Mutating a minibinder against a Bradyrhizobium DUF3310 protein

The target was a DUF3310 domain-containing protein from an unclassified Bradyrhizobium.

Target sequence: MTDAVNHPPHYGGADNPYEAIKVIEAWSLGFCLGNAVKYISRAGKKTDPALQDLKKARWYIDREIQVLDPQAARAERADVSMAKQLRESIERNGALQAEIDGLRNKLGAGQ

Starting binder sequence: SMSREELEEELLDFVRVFAPEGVSEAQIEDAADEFLEELADGEFRNADEALRFFRERGIVSDDPDDIEAWRGFLAQHMIEYRAALRRERAQ

Predicted complex (target, then binder):
Amino acid sequence: MTDAVNHPPHYGGADNPYEAIKVIEAWSLGFCLGNAVKYISRAGKKTDPALQDLKKARWYIDREIQVLDPQAARAERADVSMAKQLRESIERNGALQAEIDGLRNKLGAGQ
Amino acid sequence: SMSREELEEELLDFVRVFAPEGVSEAQIEDAADEFLEELADGEFRNADEALRFFRERGIVSDDPDDIEAWRGFLAQHMIEYRAALRRERAQ
């Protein structure tokens, strides 16, 4: 019996011994790795470009790596926060420079 | 605990990967900002309400696998996000 919920056609159906759900169960994969295998198994088999499914699989793999290496994940978050603070400082400096330039133009226009 | 900016970057990393083709970066950023503000205000009783928020904005595809990915992400993160946003407001 084939059930679209349990055996979606793009995963090869109930007769495929390597259907993603069977692999996930046989390998005892957790949430992240199970979803990564799901997207790998469908890449290139539907109308969507394989690239998008591979990016989704990669997202889950990266998520699992972050879980396994929490110090690296913390360091990366700190780097992102620092980069954002730098961008905001640069933006503020640019806004101040534009204000200065505007005042200089008004002074020059009065001449 | 995570700052608003760290939460937003984590959310945006997911949305950029799972949003349908054709959704602009500006649409994604605007929806993420609005979602986090409403979440801090006490909106969204569960992941299904949060999912509806993004679906109404055209940011969730009709692909059942993607819909489940969205539901799982929101279910996993909303409680922590709300708590962190409220702590930040109290400071």
């Amino acid at each position: 019996m084939t059930d679209a919920v349990n055996h979606p056609p793009h995963y090869g159906g109930a007769d495929n011994p390597y259907e993603a759900i069977k692999v996930i169960e046989a390998w005892s994969l957790g949430f992240c790795l199970g979803n990564a295998v799901k997207y790998i198994s469908r890449a290139g088999k539907k109308t969507d470009p394989a690239l998008q499914d591979l990016k989704k699989a990669r997202w889950y793999i990266d998520r699992e790596i972050q879980v396994l290496d929490p110090q690296a994940a913390r360091a990366e978050r700190a780097d992102v926060s620092m980069a954002k603070q730098l961008r905001e400082s640069i933006e503020r400096n640019g806004a101040l420079q534009a204000e200065i330039d505007g005042l200089r133009n008004k002074l020059g226009a009065g001449q | 605990s995570m700052s608003r900016e760290e939460l937003e970057e984590e959310l945006l990393d997911f949305v950029r990967v799972f949003a349908p083709e054709g959704v602009s970066e500006a649409q994604i950023e605007d929806a993420a900002d609005e979602f986090l503000e409403e979440l801090a205000d006490g909106e969204f009783r569960n992941a299904d309400e949060a999912l509806r928020f993004f679906r109404e904005r055209g940011i969730v595809s009709d692909d059942p696998d993607d819909i489940e990915a969205w539901r799982g992400f929101l279910a996993q993160h909303m409680i922590e996000y709300r708590a962190a946003l409220r702590r930040e407001r109290a400071q």

Every structure described here, and every gain, loss or tie in binding, was computed rather than measured.

The first design put alanine in place of the binder's Glu9, which only grazed the target's Val80. Computed binding held steady, so the starting binder remained the parent sequence. Ala9 rested against Val80, and the binder's Glu8 gained a salt bridge to Lys84, with no net benefit.

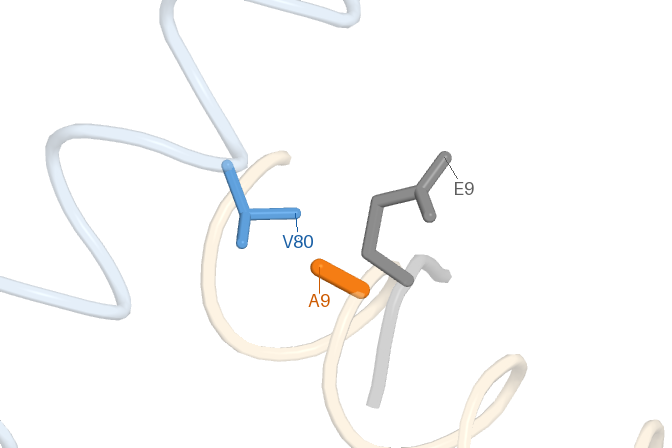
Alanine in place of Glu9 near Val80, with the old side chain gray, the new one orange and target residues blue. The close-ups each come from a single predicted structure, whose polar contacts are dashed; only those that persist from model to model count as bonds in the text.

The second design had threonine in place of Val17, which lay against the target's Lys56 and Trp59, and arginine in place of both Ala26 and Glu37, which had no lasting target contact. It came out level in the prediction. Thr17 kept valine's partners, and neither arginine engaged the target.

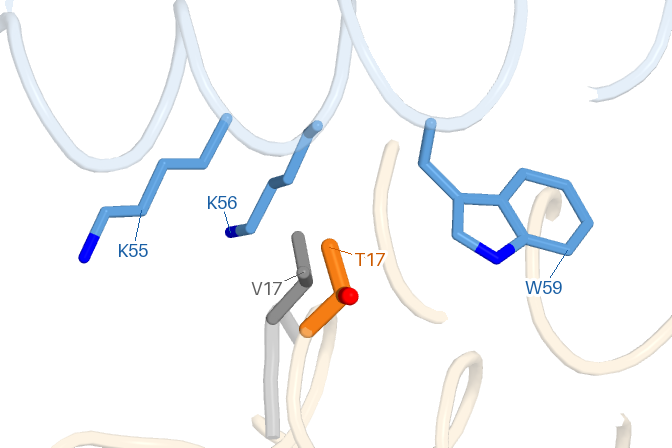
Threonine in place of Val17, with the target's Lys55, Lys56 and Trp59.

Threonine in place of Val17 was then tried alone, at the same spot against Lys56 and Trp59. No change in affinity was expected, and the parent sequence stayed. Threonine is branched like valine and similar in size, which probably let it preserve both contacts.

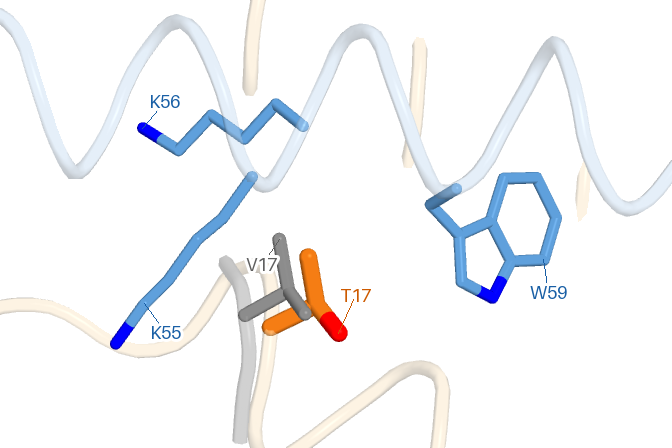
The lone mutation of Val17 to threonine, beside the target's Lys55, Lys56 and Trp59.

Next came aspartate in place of Glu9, lysine in place of Glu10 and asparagine in place of Asp63. The glutamates brushed the target's Val80 and Arg63, respectively, while Asp63 formed a salt bridge with Arg42 near the like-charged Asp48. Computed binding went down sharply. No reliable binding arrangement emerged. Removing the charge opposite Arg42 and putting a positive one near Arg63 could both have hurt.

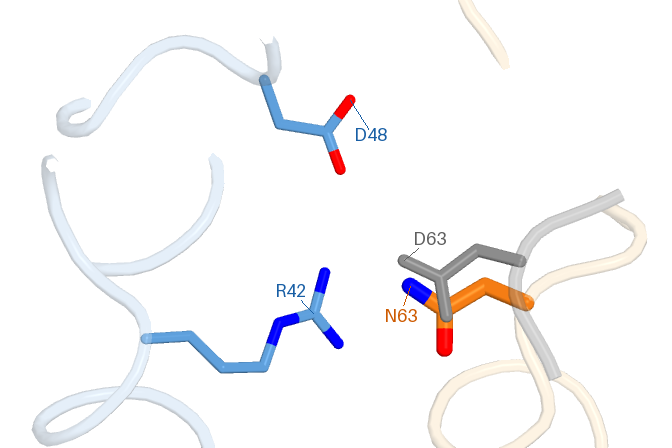
Asparagine in place of Asp63, with the target's Arg42 and Asp48.

The fifth design carried methionine in place of Asp13, lysine in place of Val17 and glutamine in place of Asp66. Asp13 had skimmed the target's Trp59, Val17 had leaned on Lys56 and Trp59, and Asp66 had hydrogen-bonded to Tyr39 and paired with Lys56. The combination came out far behind in the prediction, and could not be placed on the target with confidence. Plausibly, the target's Lys56 both lost an acidic partner and gained a repelling neighbor.

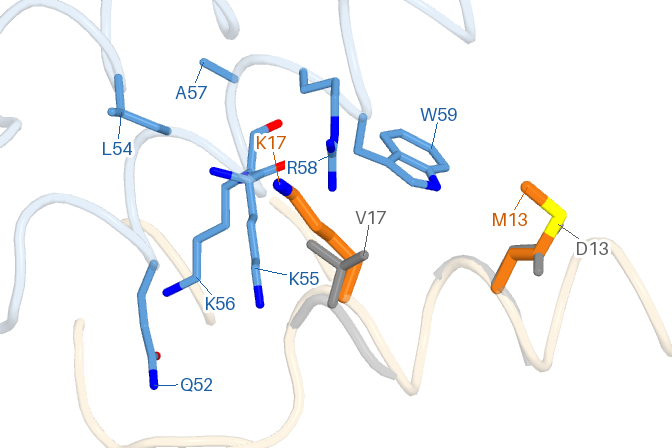
Lysine in place of Val17 and methionine in place of Asp13, laid onto the earlier design's pose near the target's Lys55, Lys56 and Trp59.

Another design put glutamate in place of Asp13, alanine in place of Val17 and threonine in place of Asp65. The first two positions bordered the target's Trp59, with Val17 also on Lys56; Asp65 had salt bridges to Lys38 and Arg42 and hydrogen bonds to Tyr11 and Tyr39. These mutations were expected to reduce affinity. Glu13 found the target's Arg77, but Ala17 no longer reached Lys56, and Thr65, though hydrogen-bonded to Tyr39 and Arg42, could form no salt bridges. The losses presumably outweighed the gain.

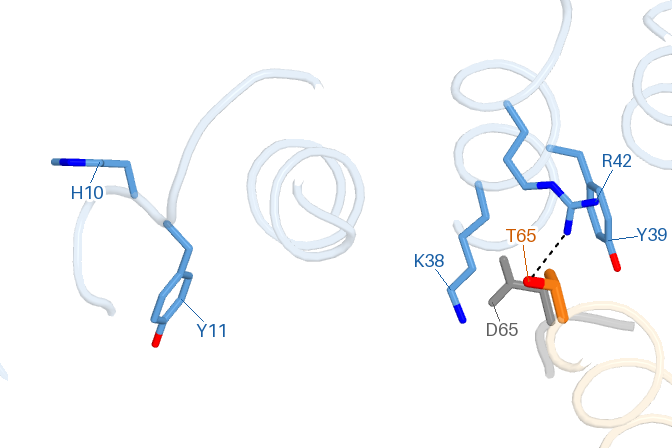
Threonine in place of Asp65, among the target's Tyr11, Lys38, Tyr39 and Arg42.

Serine then stood in place of Glu5, which had faint contact with the target's Ser81. Computed binding hardly moved. The new serine hydrogen-bonded to Ser81, while the binder's Asp65 lost its bond to Tyr11, perhaps an even trade.

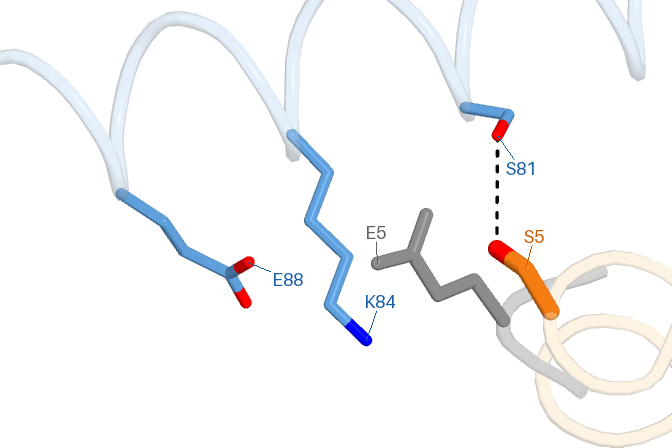
Serine in place of Glu5, near the target's Ser81, Lys84 and Glu88.

The eighth design combined alanine in place of Asp13, aspartate in place of Phe18 and asparagine in place of Asp63. Asp13 lay at the edge of the target's Trp59, Phe18 nestled among Tyr39, Lys56, Trp59 and Tyr60, and Asp63 paired with Arg42. Predicted affinity fell steeply, leaving no trustworthy model of the complex. A small charged group probably suited that aromatic patch poorly, although the lost Arg42 pairing may have contributed.

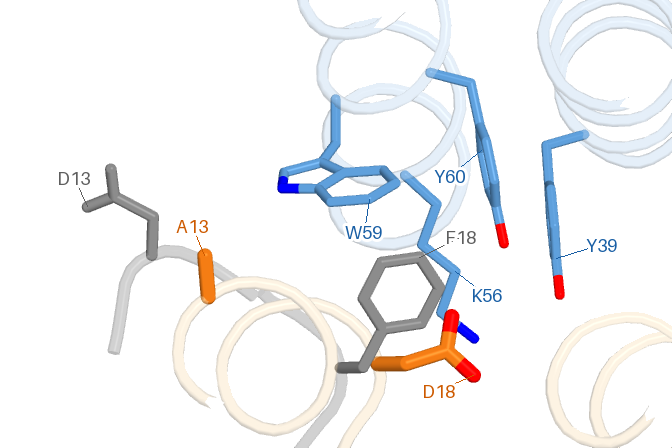
Aspartate in place of Phe18 and alanine in place of Asp13, with the target's Tyr39, Lys56, Trp59 and Tyr60.

Isoleucine in place of Phe18 changed only the residue lying among the target's Tyr39, Lys56, Trp59 and Tyr60. Computed binding went down. Ile18 kept just Lys56, and the binder's Asp66 lost a backbone hydrogen bond with Tyr39. A shorter, branched side chain apparently could not span the surface that the flat ring had covered.

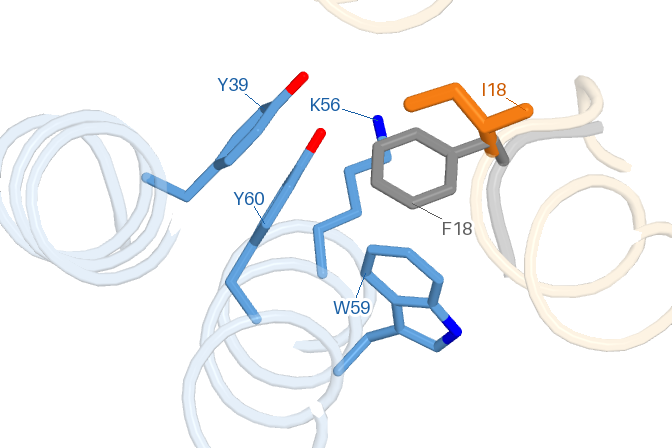
Isoleucine in place of Phe18, facing the target's Tyr39, Lys56, Trp59 and Tyr60.

The tenth design had only aspartate in place of Glu9, on the fringe of the target's Val80. The prediction was a tie with the parent sequence. Asp9 made no persistent contact, and the binder's Asp65 let go of Tyr11. This tolerance suggested that the fourth design had suffered mainly from Lys10, Asn63 or both.

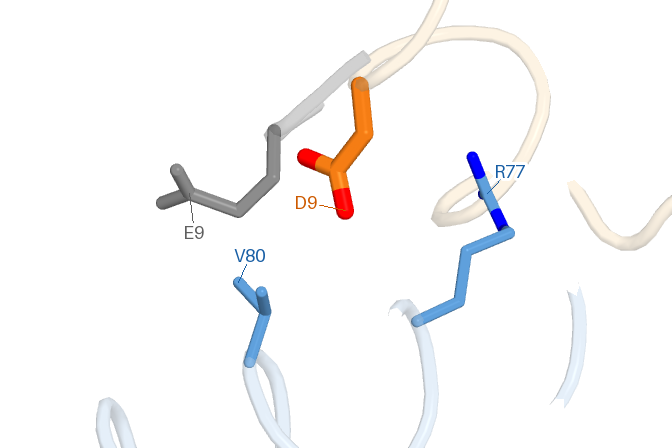
Aspartate in place of Glu9, near the target's Arg77 and Val80.

The following design brought alanine in place of Glu9, aspartate in place of Glu10 and aspartate in place of Ala69. The old residues only grazed the target: Glu9 at Val80, Glu10 at Arg63, and Ala69 at Tyr39 and Tyr60. Computed binding went up, and this became the parent sequence. Asp10 formed a salt bridge with Arg63, and Asp69 lay against both tyrosines and hydrogen-bonded to them, as suits a carboxylate facing hydroxyl groups. The binder also shifted, gaining contact with the target's Arg77 and Gln52 while Phe18 and Asp65 gave up some of their hold on Tyr39. Ala9 had no steady partner and had been neutral alone, so the aspartates were the likelier contributors, but neither was tested separately.

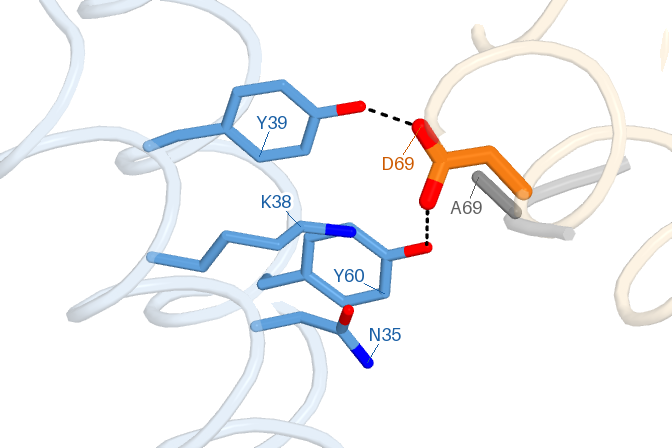
Aspartate in place of Ala69, with the target's Asn35, Lys38, Tyr39 and Tyr60.

The new parent sequence received phenylalanine in place of Met2, glutamate in place of Asp10 and glutamate in place of Pro64. Met2 had rested on the target's Arg77, Asp10 had paired with Arg63, and Pro64 had no regular partner. This design came out behind in the prediction. Phe2 touched Gln66 as well as Arg77 and Glu64 stayed free, but Glu10 lost the Arg63 salt bridge. The shorter acid may have fitted better, though the other mutations clouded the comparison.

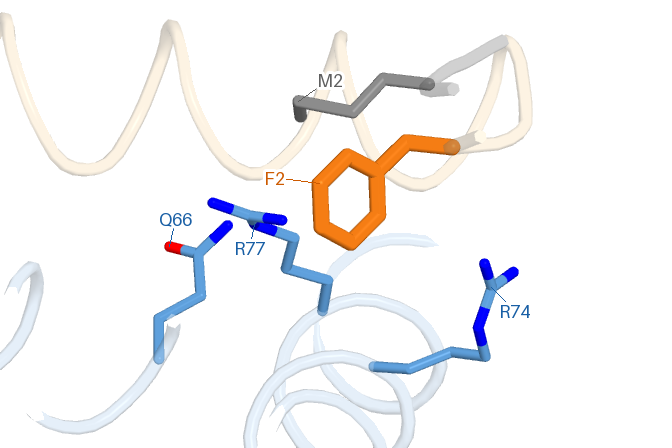
Phenylalanine in place of Met2, near the target's Gln66, Arg74 and Arg77.

Leucine was next put in place of Phe18, which now sat against the target's Lys56, Trp59 and Tyr60. The mutation was expected to reduce affinity greatly. With no dependable bound structure, the cause was uncertain, but hydrophobic character alone seemed insufficient here.

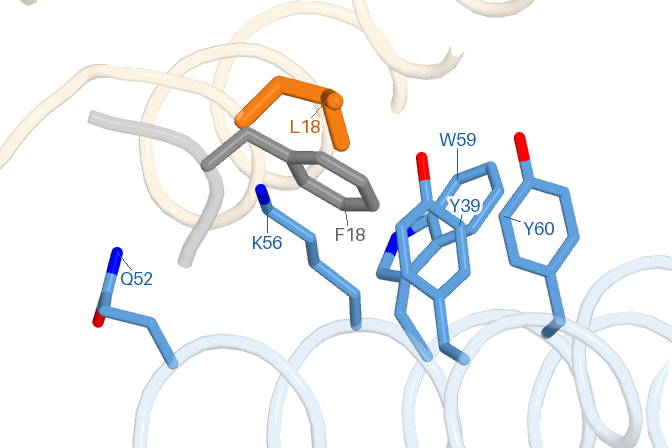
Leucine in place of Phe18, with the target's Tyr39, Lys56, Trp59 and Tyr60.

In a binder loop, phenylalanine went in place of Glu21, which touched the target's Pro49. Computed binding was essentially unchanged, and the mutation was not kept. Phe21 met the same proline, so the ring seemed to add little, and a new salt bridge from the binder's Asp63 to Lys46 did not tip the balance.

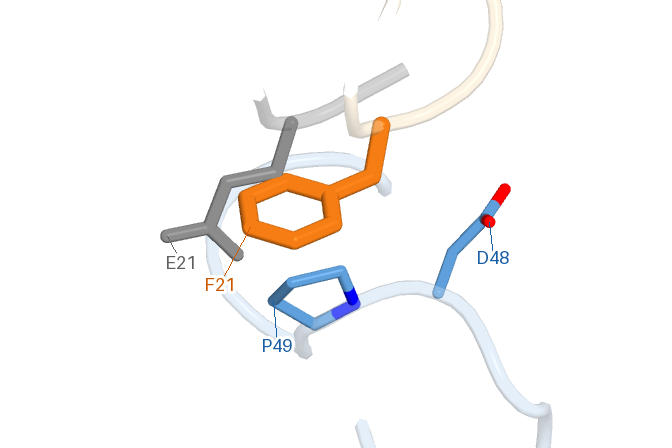
Phenylalanine in place of Glu21, beside the target's Asp48 and Pro49.

The fifteenth design offered the target's Lys56, Trp59 and Tyr60 a methionine in place of Phe18. It finished far behind in the prediction. Met18 retained only Lys56, and the binder's Asp13 lost a hydrogen bond to Trp59. Although the binder's Asp63 and Asp65 gained polar contacts, a flexible chain was apparently no substitute for the ring.

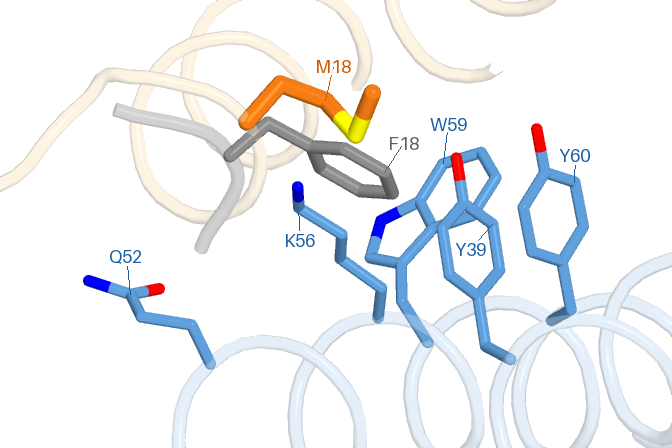
Methionine in place of Phe18, among the target's Tyr39, Lys56, Trp59 and Tyr60.

Isoleucine in place of Phe18 was also tried in this parent sequence, opposite the same Lys56, Trp59 and Tyr60. Down went computed binding, by a wide margin. Ile18 scarcely reached even Lys56, and the binder's Asp13 again lost its bond to Trp59, suggesting that the ring helped seat the surrounding helix.

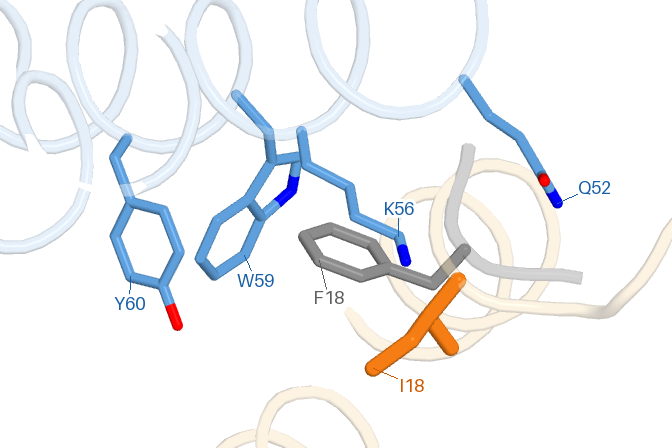
Isoleucine in place of Phe18, near the target's Gln52, Lys56, Trp59 and Tyr60.

The seventeenth design had methionine in place of Asp13, which was hydrogen-bonded to the target's Trp59. This mutation was expected to enhance affinity, and it was kept. Met13 had a backbone hydrogen bond with Trp59 and lay against the target's Glu76 and Val80, where a long, uncharged side chain probably fitted better than a short acid. The binder's Glu5 and Glu8 also gained contacts along that target helix, though Asp65 lost its salt bridge to Lys38. In hindsight, Lys17 or Gln66 was the likelier trouble in the fifth design, although its parent sequence differed.

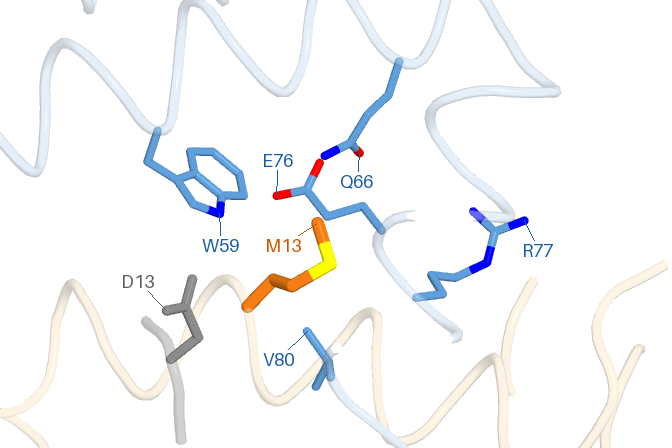
Methionine in place of Asp13, with the target's Trp59, Glu76, Arg77 and Val80.

That design was the best overall and came out ahead of the start in the prediction, with a confidently modelled interface. It carried Ala9, Asp10, Met13 and Asp69.

Final binder sequence: SMSREELEADLLMFVRVFAPEGVSEAQIEDAADEFLEELADGEFRNADEALRFFRERGIVSDDPDDIEDWRGFLAQHMIEYRAALRRERAQ

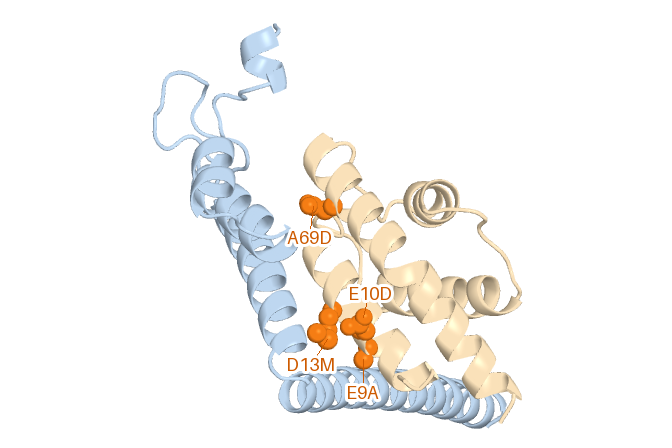
The final complex, with the target pale blue, the binder pale orange and side chains that differ from the start as orange spheres.

For this target, the predictions favored a hydrophobic center with acidic residues around it. The clearest preference was for phenylalanine at binder position 18, against the target's Lys56, Trp59 and Tyr60; isoleucine, leucine and methionine all fell short. The binder's Phe14 and Phe73 also covered Trp59, position 17 accepted valine or threonine, and position 13 favored methionine reaching toward Glu76 and Val80.

Around that center, the best model paired binder aspartates with the target's basic and hydroxyl groups: Asp10 with Arg63, Asp63 and Asp65 with Arg42 and Lys46, Asp66 with Lys56, and Asp69 with Tyr39 and Tyr60. The predictions argued against losing the ring at position 18 and, less firmly because those mutations came in groups, against neutralizing Asp63, Asp65 or Asp66 or placing lysine at position 10 or 17. The mutations tried at binder positions 5, 9, 21, 26 and 37 made little computed difference by themselves.